Designing an antibody against a DUF3558 protein

The target is a DUF3558 domain-containing protein from Antrihabitans stalagmiti: MGGASVQESAAAATQFGAFYGECGSIDTAAVVQITGYSGLELVANNGIKCRWETPTGSPYVMFTWFRGSPFEREREVAIRSGKIVEDIEIDGHRAFTSAADGICQVGIADGADFIHWLVRTDTTGVAAASCDTAIGLGERTIGA

The starting antibody Fv, numbered sequentially along each chain, is: VH: QVQLQQSGPDVVRPGVSVKISCKGSGYTFTSRAMHWVKQSHAKSLEWIGVIYPLSGETKYNQKFKGKAAITVDKSSSTAYLELARLTSEDSAIYYCASMSGAHDSHYWGQGTSVTVSS VL: DIVLTQSPATLSVTPGDSVSLSCRASQTIYNQLHWYQQKSHESPRLLIKYASRLESGIPSRFSGSGSGTDFTLSINSVETEDFGMYFCQQSYTTTYTFGAGTKLELK

This is the structural model for those sequences.
């Protein structure tokens, strides 16, 4: 169940969260504005999973919308993987950050759904700096 | 500048209900969860539960299901804890707390003493 | 529920001493452990979050360490304003739980 497949959740969940639109209704200009990474291009988009990267492949940013994935399970998986996990709230939604190895992820609960942003910094991905931009992307998605 | 202001102390008889208020100011009330914590004998702390004011969703410690009810009034930026069918075991100090936010620290109310007297 | 066992129950010290307070969890809680101070007639105050992260505004004489089941709060050179109760709290599970506390008092 751990957040890969959207279609699998239809049998388990009865109350999905809000509809966020393609890539969480976040376009490339907004991603660049929030992260400050110039040169990002959208290189993969199936509407619910979107990836932006520079021509060299780093830094990169990913959005994933897991319909019907329980927040508590996703949070527990992150904690058990040895990442630095901190509970936060984004505009009244329960959320967490998960940081390791130059990557920060933000997971956000909305009903039975799980919204996920991942930011990979170039080479100086100290968890604190990259988490602020991932939080900002999450704030933009939930506040849209 | 975040402040959580709780209602004053209450002395009640066994078997009745009490409703404690917690007014939040200095922040957008719906942007943070509100937790309630019981402190018996000025030492042991027990988490009662949480409300997410935007959605109204609550989660409770199983021990307090049927005893406690957490609600909010968004228009007055106030959370409430109602305790039903009070017994002497419910005599305690009750705190509201805002325990996390994307950019902020923890904040605690001043506590509300409830005394159940025979 | 996850039980947090704090030891010792009471720790009597002279200002200037360095001390360690223990919190042991009944199962792994990874780094999901927080430390609070409560002085007489006050609300709890967060000192350390996520085992080792010092909260803003807390003096650097406070530090935290540990992971898994064994956690330590350390106070380097206790000051008179440090006397009071110290609680650990876990946030790993949906139901938060607290330890029973350690009283730090003047010898």
């Amino acid at each position: 169940m751990g957040g890969a497949s959207v279609q699998e959740s239809a049998a388990a969940a009865t109350q999905f969260g809000a509809f966020y639109g393609e890539c969480g209704s976040i376009d490339t200009a907004a991603v660049v504005q929030i992260t400050g990474y110039s040169g990002l291009e959208l290189v993969a988009n199936n509407g619910i999973k979107c990836r932006w990267e520079t021509p060299t492949g780093s830094p990169y940013v990913m959005f994933t919308w897991f319909r019907g994935s329980p927040f508590e399970r996703e949070r527990e998986v992150a904690i058990r993987s040895g990442k630095i996990v901190e509970d936060i709230e984004i505009d009244g939604h329960r959320a967490f950050t998960s940081a390791a190895d130059g990557i920060c992820q933000v997971g956000i609960a909305d009903g039975a759904d799980f919204i996920h942003w991942l930011v990979r910094t170039d080479t100086t991905g100290v968890a604190a700096a990259s988490c602020d931009t991932a939080i900002g992307l999450g704030e933009r998605t939930i506040g849209a | 500048q975040v402040q959580l202001q709780q209602s004053g102390p209450d002395v009640v008889r066994p078997g009745v209900s009490v409703k404690i208020s917690c007014k939040g100011s200095g922040y957008t009330f719906t942007s943070r969860a509100m937790h309630w914590v019981k402190q018996s004998h000025a030492k042991s702390l027990e988490w009662i539960g949480v409300i997410y004011p935007l959605s109204g969703e609550t989660k409770y410690n199983q021990k307090f299901k049927g005893k406690a009810a957490i609600t909010v009034d968004k228009s007055s930026s106030t959370a409430y804890l109602e305790l039903a069918r009070l017994t002497s075991e419910d005599s305690a100090i009750y705190y509201c707390a805002s325990m996390s936010g994307a950019h902020d620290s923890h904040y605690w109310g001043q506590g509300t003493s409830v005394t159940v007297s025979s | 529920d996850i039980v947090l066992t704090q030891s010792p129950a009471t720790l009597s010290v002279t200002p200037g001493d360095s001390v360690s307070l223990s919190c042991r969890a009944s199962q792994t809680i990874y780094n999901q452990l927080h430390w609070y101070q409560q002085k007489s007639h006050e609300s709890p105050r967060l000192l350390i979050k996520y085992a080792s992260r010092l909260e803003s505004g807390i003096p650097s004489r406070f530090s935290g360490s540990g992971s898994g089941t064994d956690f330590t709060l350390s106070i380097n050179s206790v000051e008179t304003e440090d006397f009071g109760m110290y609680f650990c709290q876990q946030s790993y599970t949906t139901t938060y739980t607290f330890g029973a506390g350690t009283k730090l008092e003047l010898k």

All structures and outcomes here are computed predictions, and none has been tested by experiment.

What does VH H103S do in CDR-H3? It ranks higher and becomes the running best. The histidine hydrogen bonds to target E139, whereas the serine has no steady contact, and the backbone bond from VH A33 to target E89 goes too. These losses do not explain the gain.

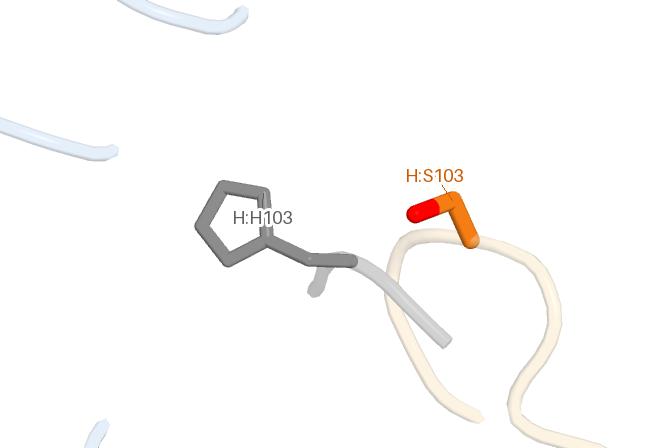
VH H103S, with the old binder laid onto the new pose, the old side chain gray and the new orange; target residues, blue in close-ups, are too distant to appear. These views use one predicted model apiece and draw its polar contacts as dashes; the text counts only contacts that most of the models share.

How do VH Y52F, L54G and S100T fare together? They bring a predicted gain and are carried forward. In CDR-H2, VH F52 keeps the tyrosine's contact with target R94 and adds E89. Where leucine only grazed the target, VH G54 forms a backbone hydrogen bond with target G92, as does neighboring VH S55, which also meets target H93. VH T100 keeps serine's hydrogen bond to target E89 while packing against it, and VH A33 regains its bond. Removing the leucine may let the backbones approach, though the credit belongs to the group.

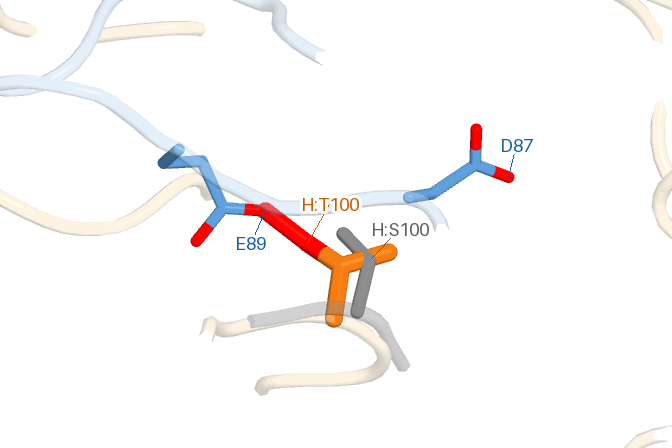
VH S100T with target D87 and E89.

What about VL Y30W and Y92H, in CDR-L1 and CDR-L3? The pair is predicted to be harmless, and the running best stands. Tryptophan lies against target helix residues I79 and R80 as tyrosine did, and histidine preserves the hydrogen bonds to target R75 and E76. Elsewhere, a backbone bond to target D87 appears, while the VH A33 bond and a salt bridge from VH K59 to target E72 disappear. The helix seems to accept other rings.

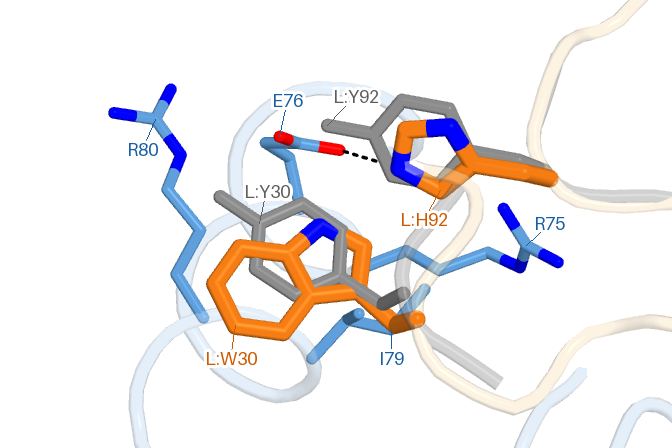
VL Y92H and Y30W with target R75, E76, I79 and R80.

What happens in CDR-H1 with VH S31Y and A33P? The design ranks far lower and is dropped. VH residue 31 trades its backbone bond with target G92 for bonds to E89 and E139. Proline, which has no backbone NH to donate, loses alanine's bond to target E89 and sits against D87. The pose shifts, pulling CDR-H2 off target G92 as well. Either mutation could be responsible.

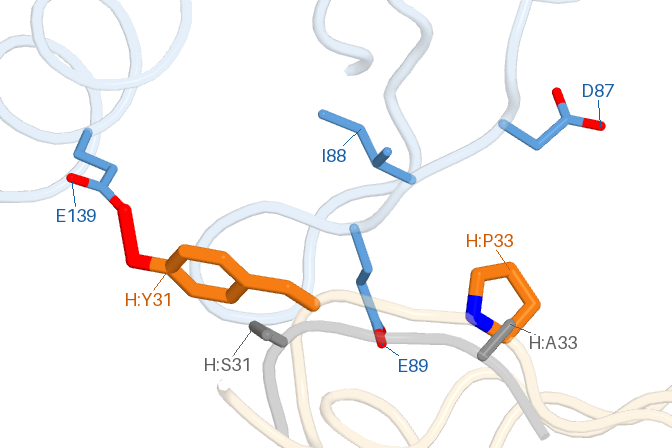
VH S31Y and A33P with target D87, I88, E89 and E139, the old binder laid onto the new pose.

How does the model respond to VL Y30L and Y50R? It finds the design far less likely to bind, so neither stays. VL Y30 rested on target I79 and R80, while VL Y50, in CDR-L2, lay against target E86 and hydrogen bonded to the backbone of D87. Arginine might seem suited to those acidic residues, but the variant cannot be placed reliably, leaving no new contacts to interpret. Losing both rings may remove too much packing.

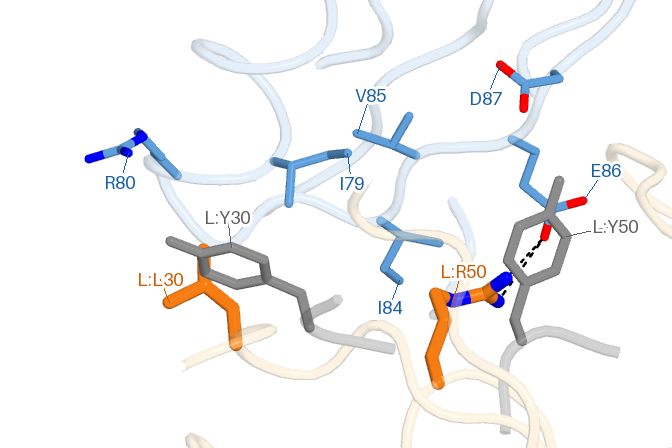
VL Y50R and Y30L with target I79, R80 and I84 through D87.

What does VL S91N change in CDR-L3? The ranking holds about level, and serine stays. Asparagine keeps the backbone bond to target R75, and its amide reaches target D87. The added hydrogen bond may only repay the cost of taking those polar groups out of water.

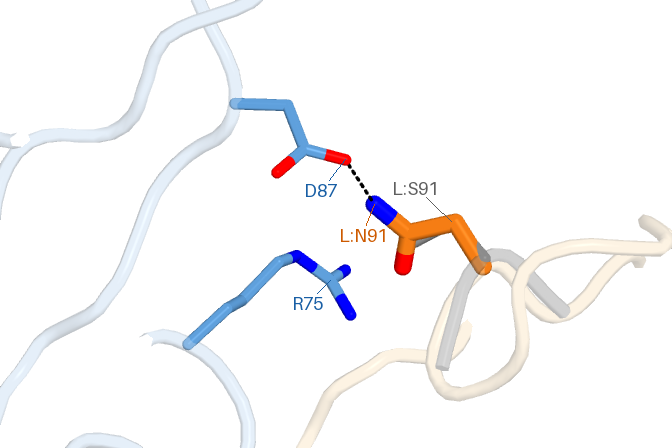
VL S91N with target R75 and D87.

Where do VH S31G and G101P take the design? They are predicted to be helpful and join the running best. VH G31 keeps the backbone bond to target G92, and VH P101, like the glycine before it, only brushes target D87. Nearby, VH F52 gains contact with target H93, and VH S103 now hydrogen bonds to target E89. Glycine may ease the fit of CDR-H1, or proline may steady CDR-H3, but this trial cannot separate them.

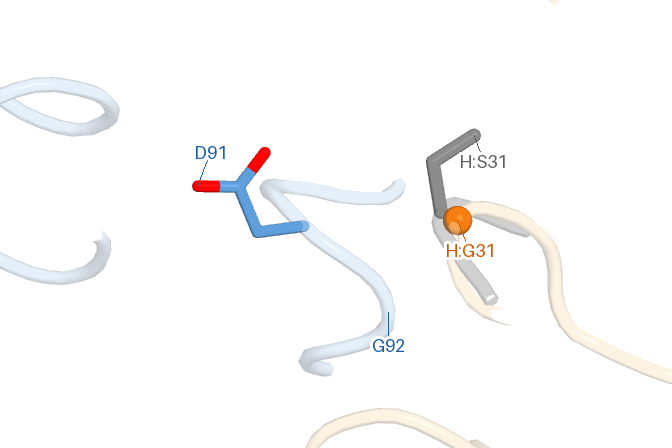
VH S31G with target D91 and G92.

Does it matter if VH F52Y restores the original tyrosine? The prediction is essentially unchanged, and phenylalanine remains. Both rings cover target E89, G92, H93 and R94, so the hydroxyl appears dispensable. This suggests that the earlier gain involving Y52F owed more to L54G, S100T or both.

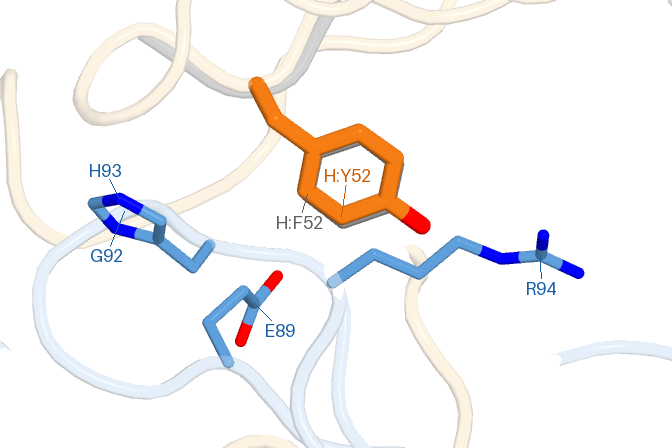
VH F52Y with target E89, G92, H93 and R94.

How do VH F52W, S55K and P101L compare? They produce a large predicted loss and are set aside. Tryptophan retains only target R94 from phenylalanine's patch. Lysine forms a salt bridge with target D110 but gives up serine's backbone bond to G92, and leucine finds no lasting contact. VH G31 also loses target G92, and VH T100 loses its packing on target D87 and I88. The new charge pairing apparently cannot replace that close fit.

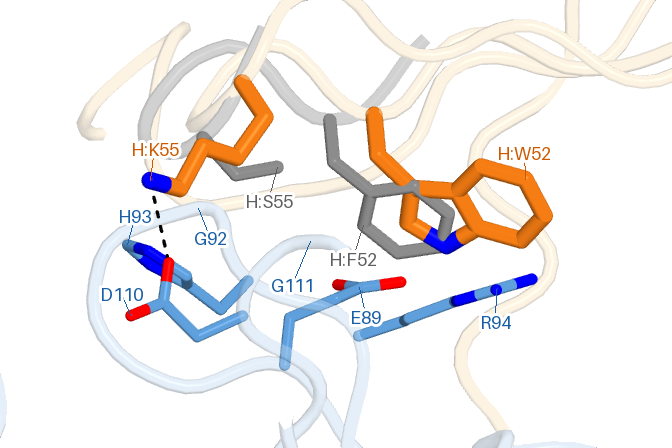
VH F52W and S55K with target E89, G92, H93, R94, D110 and G111.

What comes of VH S55Q with VL R53K? The design ranks lower, leaving the running best in place. In CDR-L2, lysine preserves arginine's salt bridge with target E86. Glutamine reaches out to hydrogen bond with target D110 and G111, but the backbone bond to G92 disappears, and VH F52 leaves target H93. The contacts point toward the VH mutation, without isolating it.

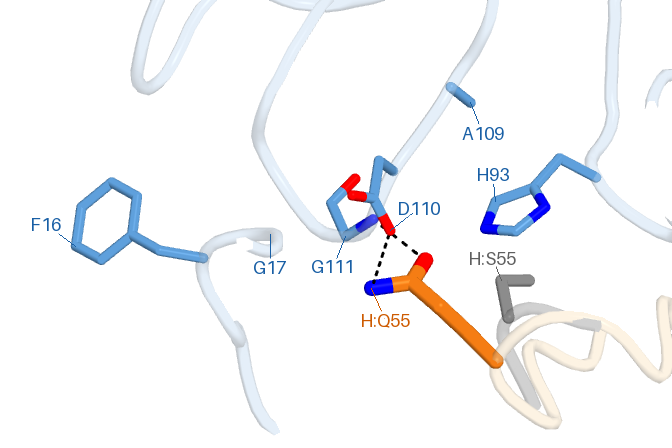
VH S55Q with target residues including H93, D110 and G111, the old binder laid onto the new pose.

What is the effect of VH T100R alone? It is predicted to be harmful, so threonine stays. Threonine lies along target strand residues D87, I88 and E89 and hydrogen bonds to E89. Arginine instead forms a salt bridge with target E86, and the pose shifts: VH G31 moves from target G92 to E89, and VH A33 loses E89. A short polar side chain seems to hold the alignment better than a long, charged one.

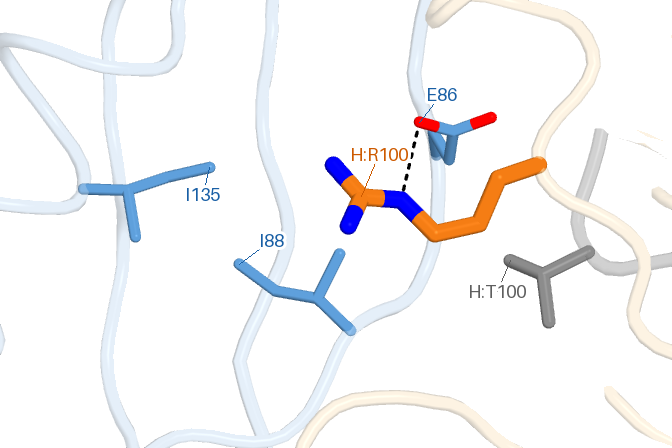
VH T100R with target E86, I88 and I135, the old binder laid onto the new pose.

And VH S55G with VL R53Y? By the model, this design is much less likely to bind, and it is discarded. Tyrosine packs against target I84 but cannot supply arginine's salt bridge to E86. VH G55 leaves target G92 and H93 for a backbone bond to E89, in a shifted pose that also breaks the VH G31 and A33 bonds. The lost charge, a looser CDR-H2 or both could be the cause.

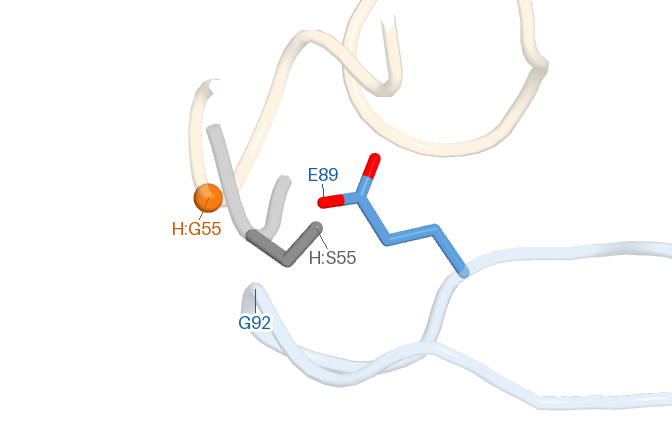
VH S55G with target E89 and G92, the old binder laid onto the new pose.

What follows from VH F52H, P53H and T100W? The ranking falls sharply, and none is kept. VH H52 hydrogen bonds to target E89 but no longer covers G92 and H93. VH H53 loses proline's faint touch on target G92, and tryptophan merely skims target D87 where threonine lay along the strand. The antibody shifts, and VH G31 and G54 both lose target G92. Tryptophan may be too bulky here, though it is not tested alone.

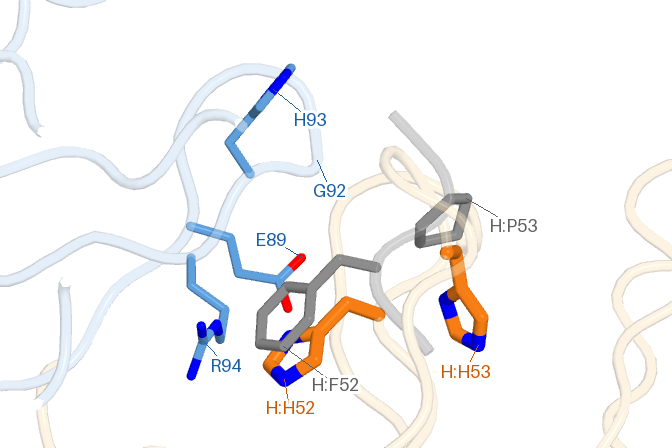
VH F52H and P53H with target E89, G92, H93 and R94.

How about VH G31A, F52I and T100I? The predicted loss is large, and the running best holds. VH I100 still packs along target D87 to E89 but lacks the hydroxyl for bonding to E89. VH I52 touches only target G92, far less than the ring covered. The pose moves, and VH residues 31, 54 and 55 lose their backbone bonds to target G92. Size alone is an unlikely explanation at VH position 31, since serine makes that bond.

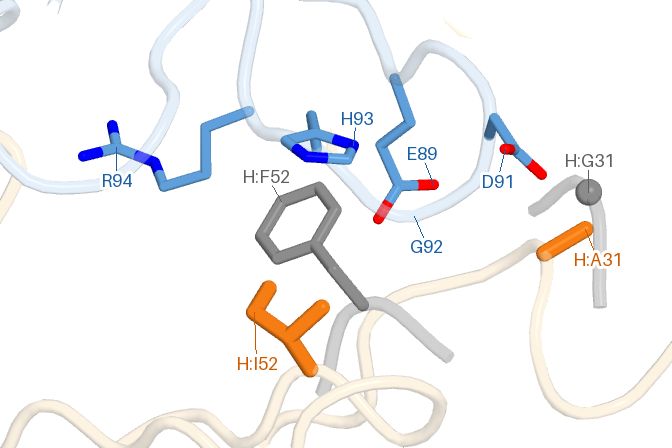
VH F52I and G31A with target E89 and D91 through R94.

What do VH A33G, F52Y and G54H do together? They rank far lower and are not adopted. No dependable pose emerges, so new contacts cannot be read. Since F52Y is harmless alone, suspicion falls on removing the VH A33 methyl that rested against target E89, or on adding a side chain where VH G54 met target G92.

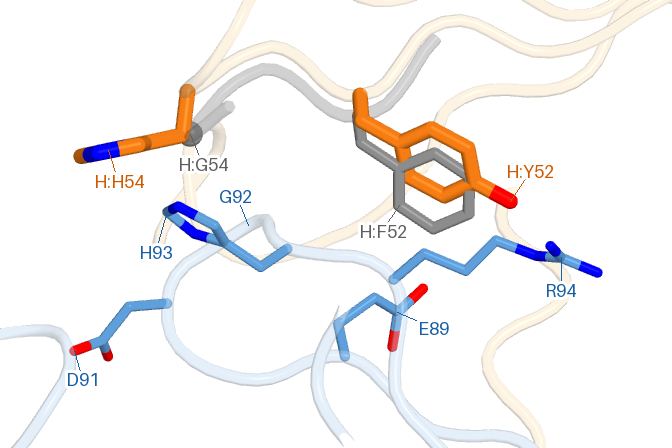
VH F52Y and G54H with target E89 and D91 through R94, the variant laid onto the earlier design's pose.

What is the result of VH T30Q, G54R and K59R? It is a predicted loss, and the running best is retained. VH Q30 stays peripheral, like the threonine. VH R59 keeps lysine's salt bridge to target E72 and now packs against the like-charged target R94. VH R54 gains a salt bridge with target D91, but VH residues 31, 54 and 55 lose their backbone bonds to target G92. As with leucine, a large side chain at VH position 54 may keep the loops apart.

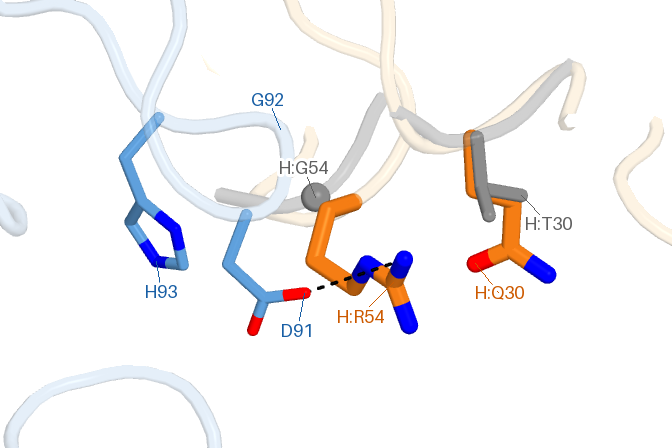
VH G54R and T30Q with target D91, G92 and H93.

The best design overall carries VH S31G, Y52F, L54G, S100T, G101P and H103S, with VL unchanged. It ranks far higher than the start and has a confidently predicted interface.

Its sequence is: VH: QVQLQQSGPDVVRPGVSVKISCKGSGYTFTGRAMHWVKQSHAKSLEWIGVIFPGSGETKYNQKFKGKAAITVDKSSSTAYLELARLTSEDSAIYYCASMTPASDSHYWGQGTSVTVSS VL: DIVLTQSPATLSVTPGDSVSLSCRASQTIYNQLHWYQQKSHESPRLLIKYASRLESGIPSRFSGSGSGTDFTLSINSVETEDFGMYFCQQSYTTTYTFGAGTKLELK

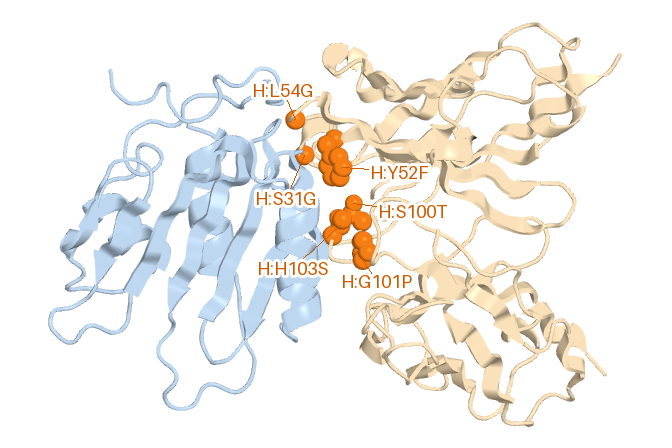
The final complex, with the target pale blue, the binder pale orange and side chains that differ from the start as orange spheres.

The predictions favor a binder that fits closely along the target strand from E86 to E89 and around the loop at G92. In VH, that means glycines at positions 31 and 54 and serine at 55 for backbone bonds to target G92, with phenylalanine or tyrosine at 52 covering the patch out to R94. Target E89 is best served by VH A33 and the short hydroxyl side chains of VH T100 and S103, with P101 in the same loop.

In VL, the predictions favor keeping rings at positions 30 and 92 against the target helix around I79, Q32 near target R75 and V85, and Y50 and a positive charge at 53 beside target E86. They disfavor long or bulky side chains at VH 54, 55 and 100 and proline at VH 33, although most were tried only in combination. Above all, avoid trading the backbone bonds at target G92 for a new salt bridge.